The target was TsaE, a tRNA threonylcarbamoyladenosine biosynthesis protein from Streptococcaceae, possibly represented by a single domain: MIVNEKQMHLIAEALGRKLQAGDILVLTGELGAGKTTFTKGIGLGLDIHQMIKSPTYTIAREYQGRLPLYHLDVYRIGDDPDSIDLDEYLFNDGVTVIEWGNLLGQALPDAYLEIIFDYVADGRAIKLVAHGDHYQQYLN

The starting design was a 67-residue minibinder: DLIKDLLKLLFEELPDGTYELTIFESEEYDAPVYAFRNINDPNEVIYIIQRKGGELEIILYRKSDDQ

The site joined a helical face of the target, from K6 to K18, to an exposed strand edge around R124 to V129, with Y138 and L139 nearby. The binder's first helix lay against target L10, I11, A14 and L15. Its fourth strand paired with the target's strand, with binder L56, I58 and L60 making backbone hydrogen bonds to target L128, I126 and R124, respectively.

All structures and changes in binding were computed, and none was measured.

## Mutant 1: L6→K

Binder L6, in the first helix, rested against target L10 and I11. With L6→K installed, the design was predicted to be a far inferior binder, and the start remained the working design. The mutant could not be placed reliably on the target. Lysine probably brought a charge into a nonpolar patch, where shedding water would be costly.

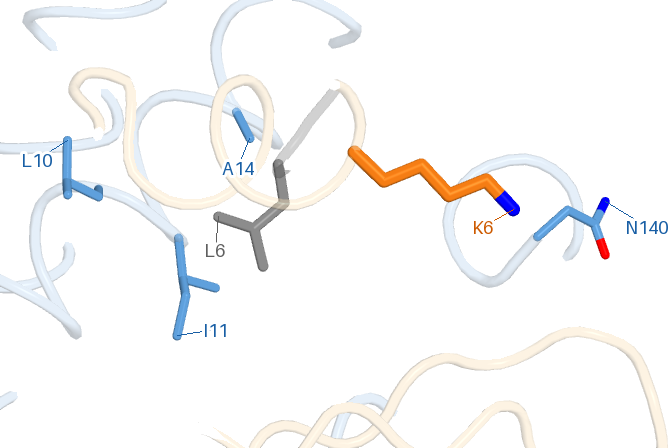
L6→K overlaid on the working design's pose, with the old side chain gray, the new one orange, and target L10, I11, A14 and N140 blue. The close-ups each come from a single predicted structure, whose polar contacts are dashed; the text goes by what most predictions agree on, which may be fewer bonds.

## Mutant 2: E57→M, L60→Y

In the binder's fourth strand, E57 grazed target A125, I126 and K127, while L60 sat among target N4, Q7, M8, I11 and R124. The predicted outcome of E57→M with L60→Y was a large loss of binding, and both were dropped. No dependable complex emerged. Tyrosine may have been too bulky for the pocket, though its effect was not isolated.

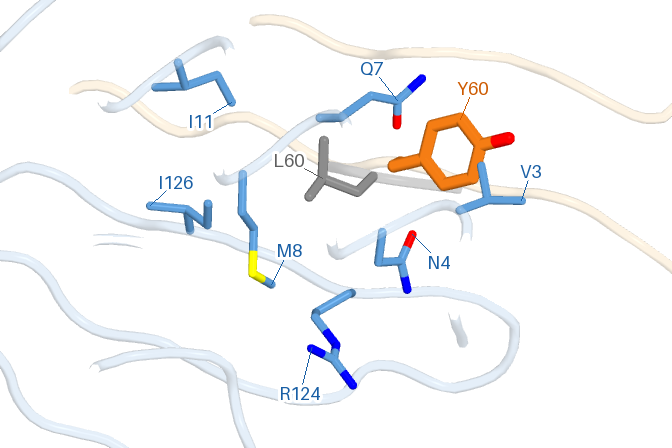
L60→Y among target N4, Q7, M8, I11 and R124.

## Mutant 3: L56→W

Binder L56 leaned on target L128 and L139 near the start of the paired strand. In the prediction, L56→W came out far behind the working design and was discarded. Its position on the target was uncertain. Tryptophan is also hydrophobic, so size or shape was the likelier problem.

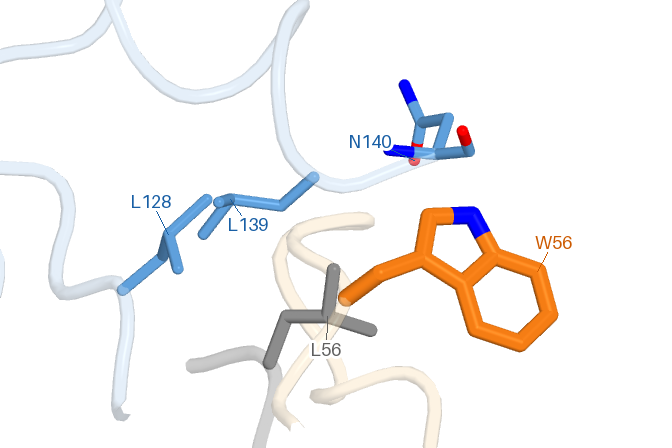
L56→W overlaid on the working design's pose, beside target L128, L139 and N140.

## Mutant 4: D1→Y, L56→S

Binder D1, at the chain's tip, touched target N140, and binder L56 met target L128 and L139. With D1→Y and L56→S, recognition of the target was expected to deteriorate sharply, and neither was kept. The binding mode was unresolved. Serine may have left leucine's nonpolar space unfilled, although the tyrosine could also have contributed.

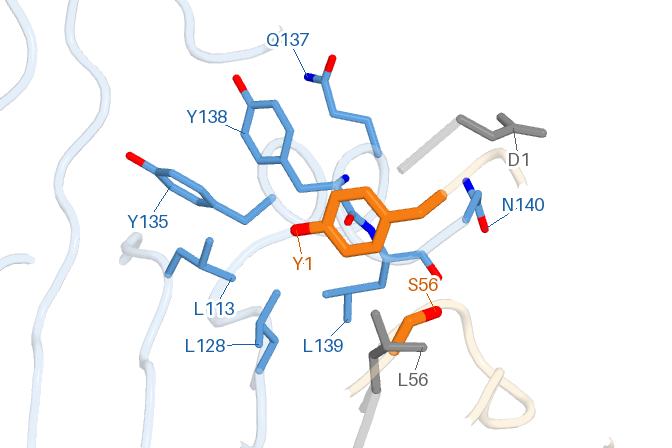
L56→S and D1→Y overlaid on the working design's pose, near target L128, Y138, L139 and N140.

## Mutant 5: L60→P, Y61→W

Binder L60 filled the pocket by target M8 and I11, and binder Y61 touched target D122. For L60→P with Y61→W, binding was expected to fall steeply, and the pair was rejected. No trustworthy contacts could be read. Proline lacks a backbone amide hydrogen and fits strands poorly, so it plausibly disrupted pairing with target R124.

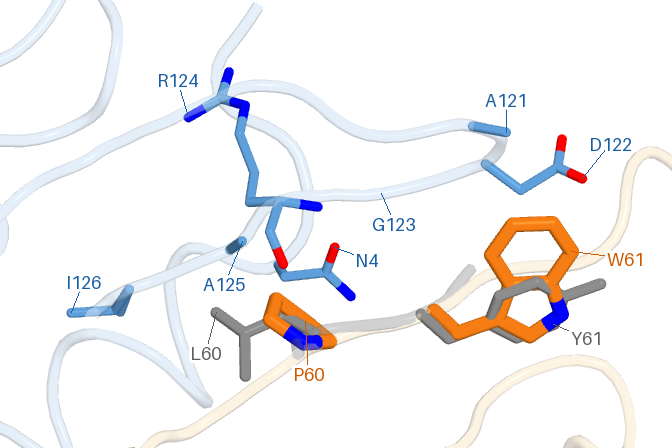
L60→P and Y61→W overlaid on the working design's pose, along target D122 to I126.

## Mutant 6: L6→F, I46→T

Binder L6 contacted target L10 and I11, while binder I46, in the third strand, lay against target Q7. Together, L6→F and I46→T seemed to hurt predicted binding and were not retained.

F6 kept leucine's partners and T46 hydrogen-bonded to target Q7. Among other shifts, binder L56 lost its packing against target L128. The larger ring may have nudged the binder aside, but the two edits were not separated.

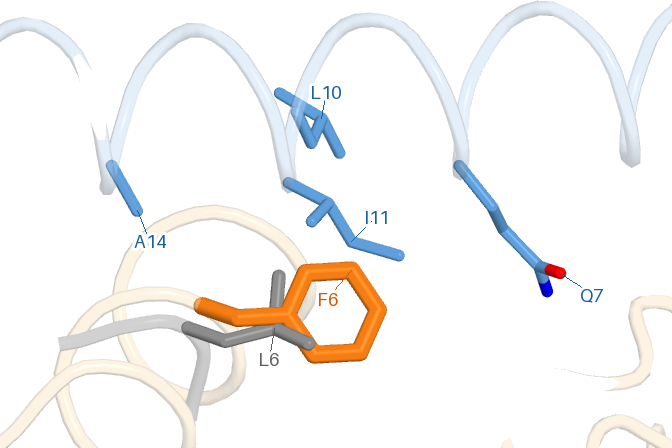
L6→F beside target Q7, L10, I11 and A14.

## Mutant 7: L60→I

Binder L60 touched target N4, Q7, M8, I11 and R124. With L60→I installed, the mutant was predicted to be a superior binder, and it became the working design.

I60 gave up packing against target R124 but kept the backbone bond and the other partners. In the helix, binder I3, L6 and L9 gained contacts with target N140, A14 and L10, respectively. Isoleucine branches close to the backbone and favors strands, so it may have steadied the pairing while still filling the pocket.

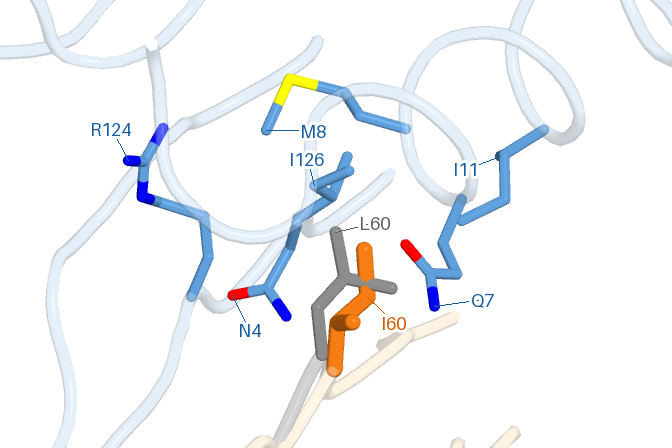
L60→I among target N4, Q7, M8, I11, R124 and I126.

## Mutant 8: L6→M, G53→N

Binder L6 now lay against target I11 and A14, while binder G53, in a loop, had no lasting target contact. The computed outcome of L6→M with G53→N was a gain in binding, and both were carried forward.

M6 kept the same partners, and N53 made no stable contact. Binder L9, L10 and I46 picked up target R17, Q7 and I11, respectively, while backbone bonds to target N140 disappeared. Flexible, nonpolar methionine may have let the helix settle, or asparagine may have suited the loop.

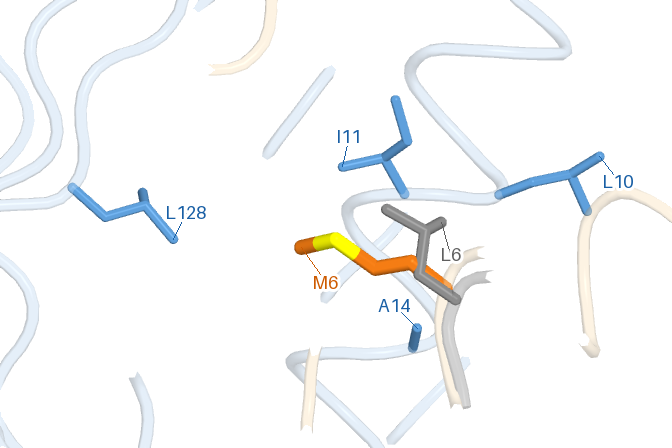
L6→M beside target L10, I11, A14 and L128.

## Mutant 9: D5→S, L10→K

In the binder's helix, D5 formed a salt bridge with target K18, and L10 touched target Q7 and L10. The combination of D5→S and L10→K was predicted to finish far behind the working design and was set aside. No reliable arrangement was found. Removing the bridging charge and adding a charge to the helix's nonpolar face could each have been costly.

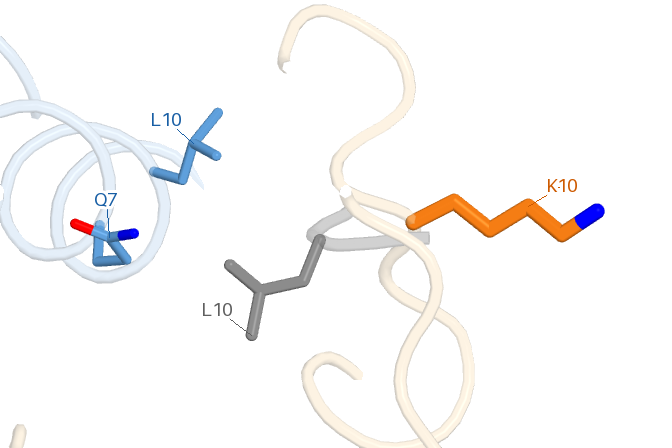
Binder L10→K beside target Q7 and L10.

## Mutant 10: P32→R, Y47→D, E57→L, I59→L

Binder P32 and Y47, in the second and third strands, had no persistent target contact. Binder E57 skimmed target A125 to K127, and binder I59 skimmed target V120, R124 and A125. With all four edits made, recognition was predicted to improve, and this became the working design.

L57 settled against target K127 and L59 against target A125, while R32 and D47 stayed out of the interface. Leucine can lie along the hydrocarbon stem of lysine, so closer packing between the strands was a plausible cause, though no single edit could be credited.

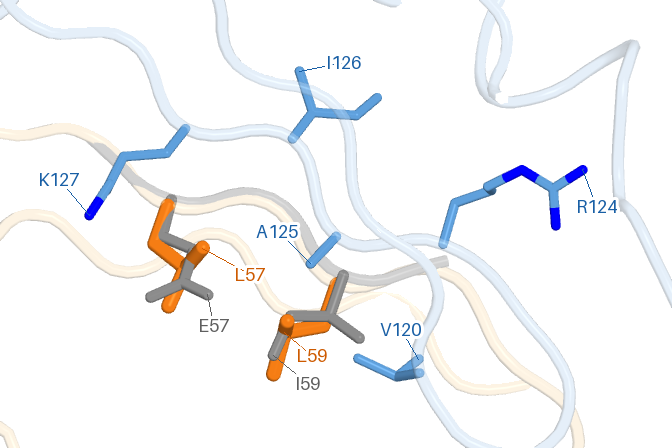
E57→L and I59→L facing target V120 and R124 to K127.

## Mutant 11: D1→E, L2→F, L56→Q, I58→K

Binder D1 brushed target K18, and binder L2 nestled among target A14, L15, K18 and Y138. On the binder's strand, L56 met target L128 and L139, and I58 met target I11. For these four edits, modelled binding fell heavily, and none was kept. The mutant had no well-defined placement. Polar glutamine and charged lysine on the strand's hydrophobic face were the likeliest causes.

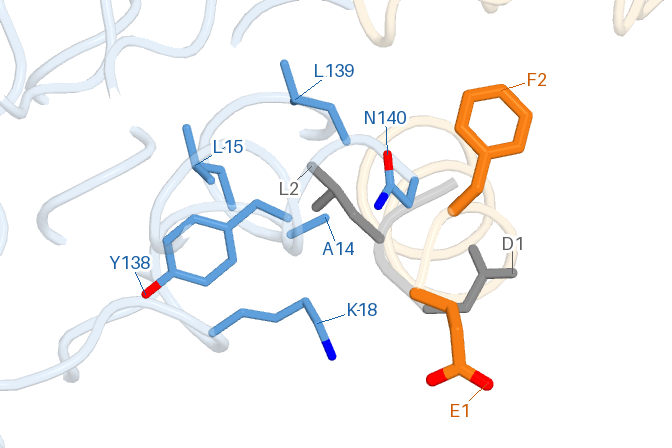
L2→F and D1→E overlaid on the working design's pose, near target A14, L15, K18 and Y138.

## Mutant 12: E13→N, E28→K

Binder E13, at the helix's end, touched target L10, while the binder's loop residue E28 had no regular partner on the target. E13→N with E28→K seemed to do nothing appreciable to predicted binding, so the working design stood.

N13 kept the contact and added a hydrogen bond, involving backbone, to target K6. Binder L2 lost target Y138 and binder I46 lost target Q7, but these exchanges apparently mattered little overall.

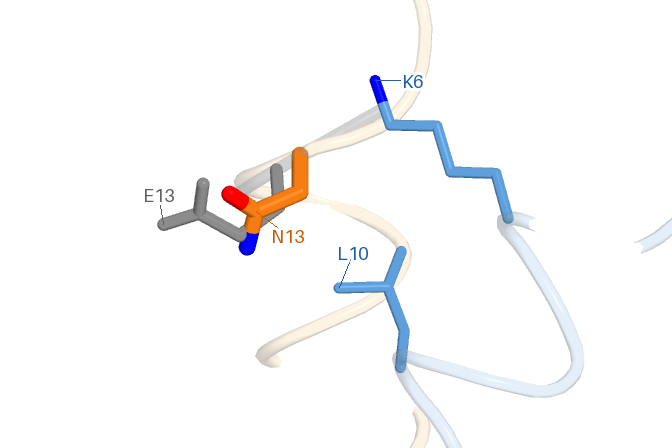
Binder E13→N beside target K6 and L10.

## Mutant 13: E13→N, R51→Y

Binder E13 rested on target L10, and binder R51, in the third strand, made no sustained contact. With E13→N and R51→Y installed, the mutant was predicted to be a roughly equivalent binder and was not adopted. N13 again bonded to target K6, and Y51 stayed clear. A bond at the rim competes with water, which may explain why it earned so little.

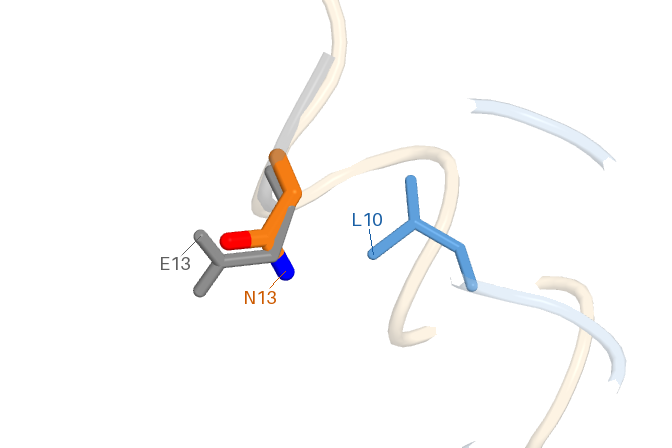
Binder E13→N beside target L10.

## Mutant 14: Y61→E

Binder Y61, late in the fourth strand, lightly brushed target V120, D122 and G123. The predicted outcome of Y61→E was no real change in binding, and tyrosine stayed. E61 lay against target V120 and D122, bringing two negative charges close. Packing may have offset repulsion, or this side chain may simply have mattered little.

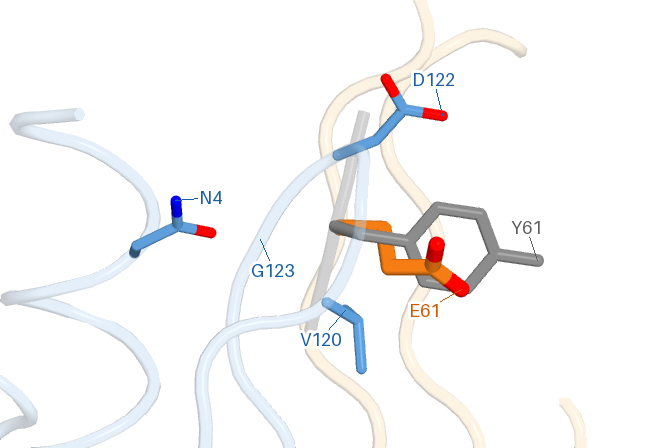
Y61→E near target N4, V120, D122 and G123.

## Mutant 15: L14→F, E55→K, L59→P, I60→M

Binder L14, just past the helix, touched target Q7 and L10. On the binder's strand, E55 met target V129, L59 met target A125, and I60 filled the pocket by target M8. The four edits came out far behind the working design in predicted binding and were dropped. The complex was too uncertain to interpret. Proline within the paired strand was the leading suspect, without clearing the others.

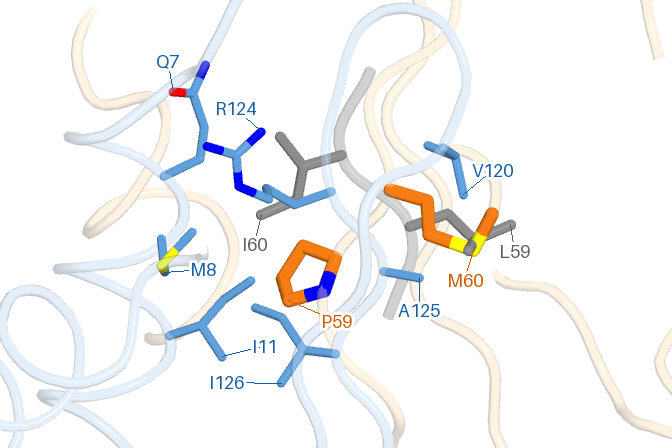
I60→M and L59→P overlaid on the working design's pose, near target Q7, M8, I11, R124 and A125.

## Mutant 16: I3→V, Y34→T

Neither binder I3, in the helix, nor binder Y34, in the second strand, consistently touched the target. With I3→V and Y34→T, recognition was expected to deteriorate, and both were discarded.

The new residues also stayed off the target, so direct contacts did not explain the result. Binder Q50 lost its hydrogen bond to the backbone of target L139, perhaps because smaller side chains loosened the binder's own fold.

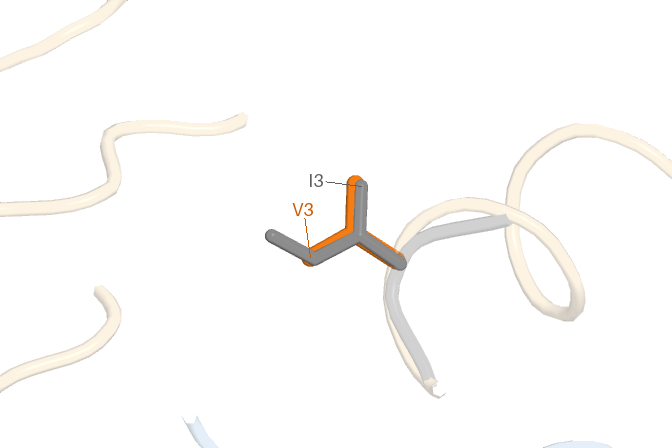
I3→V, with no target residue close enough to be drawn.

## Mutant 17: D5→V, E13→Y, I60→F, R62→Y

Binder D5 paired with target K18, and binder E13 touched target L10. On the binder's strand, I60 occupied its pocket and R62 made a backbone bond to target D122. For this set, binding was expected to fall a long way, and the working design was unchanged.

V5 touched target A14 but could not form the salt bridge, and binder L2 lost target K18 and Y138. Y13 added target K6, F60 added packing with target R124 and I126, and Y62 kept the backbone bond. The missing charge pair or a crowded pocket may have outweighed these additions.

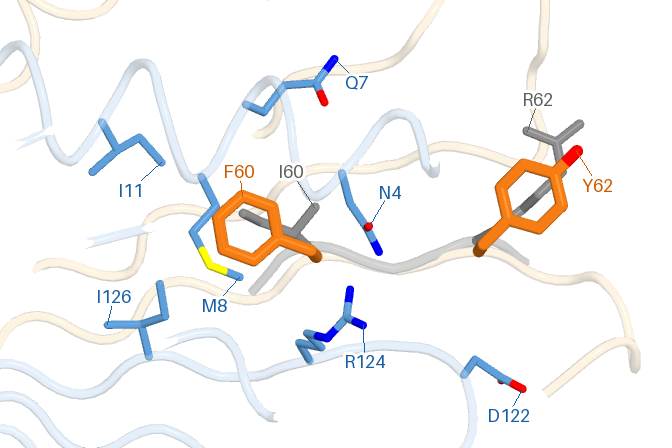
I60→F and R62→Y near target M8, I11, D122, R124 and I126.

## Mutant 18: E13→N

Binder E13, lying against target L10, was edited alone. The E13→N change seemed to leave computed binding about where it was, and it was not kept. N13 bonded to target K6 once more, and binder L14 also reached that lysine. This suggested that the companion edits in mutants 12 and 13 had not been masking a benefit.

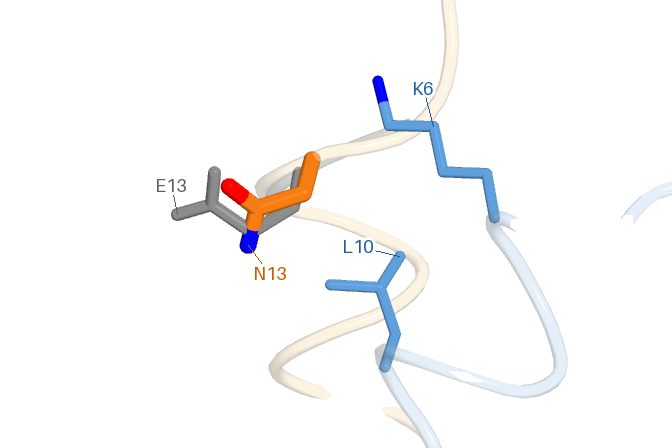
Binder E13→N with target K6 and L10.

## Mutant 19: L2→W, E44→L, E55→D, I60→N

Binder L2 sat among target A14, L15, K18 and Y138, and binder E44, in the third strand, grazed target Q7. Binder E55 touched target V129, and binder I60 lay by target M8 and I11. With these edits installed, the mutant was predicted to be a far inferior binder and was rejected. It found no convincing seat on the target. Oversized tryptophan or polar asparagine in a largely hydrophobic pocket could have been responsible.

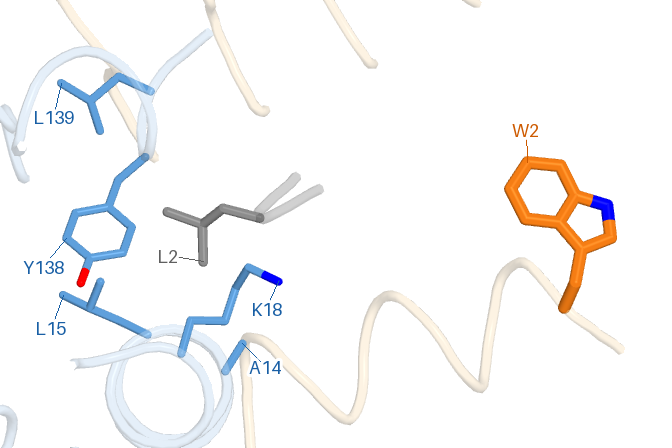
L2→W overlaid on the working design's pose, among target A14, L15, K18, Y138 and L139.

## The final design and the target's preferences

The best design was mutant 10: DLIKDMLKLLFEELPDGTYELTIFESEEYDARVYAFRNINDPNEVIDIIQRKNGELLILIYRKSDDQ

It carried L6→M, P32→R, Y47→D, G53→N, E57→L, I59→L and L60→I. Its interface was modelled with confidence, and its predicted binding was far better than the start's.

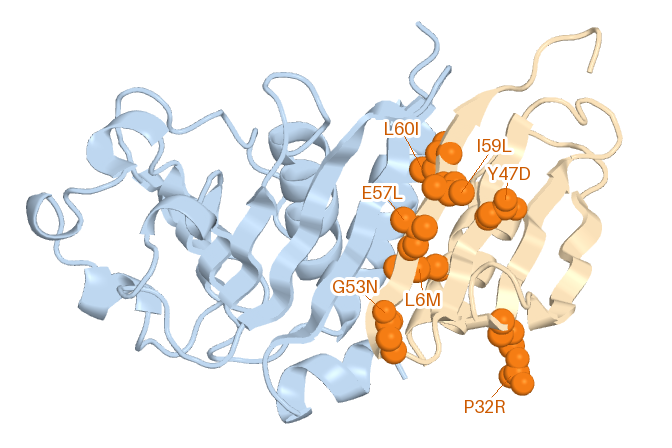
The final complex, with the target pale blue, the binder pale orange, and side chains that differ from the start as orange spheres.

The predictions favored an unbroken binder strand bonded to the backbone of target L128, I126, R124 and D122, with medium-sized hydrophobic side chains at binder 56, 58 and 60. Isoleucine at 60 was the only gain traced to a single edit, and leucine at 56 was much preferred to tryptophan. Leucines at 57 and 59, facing target K127 and A125, belonged to a favorable combination.

On the binder's helix, they favored a nonpolar face of L2, M6, L9 and L10 over the patch around target L10, I11 and A14, with binder D5 paired to target K18, though most of this evidence came from contacts and combined edits. At the rim, binder 13 accepted asparagine and 61 accepted glutamate without predicted benefit.

The predictions argued directly against lysine at binder 6. Combined edits also cautioned against proline at 59 or 60, aromatic rings at 2, 6 or 60, polar or charged residues at 10, 56, 58 or 60, and removing the charge at 5.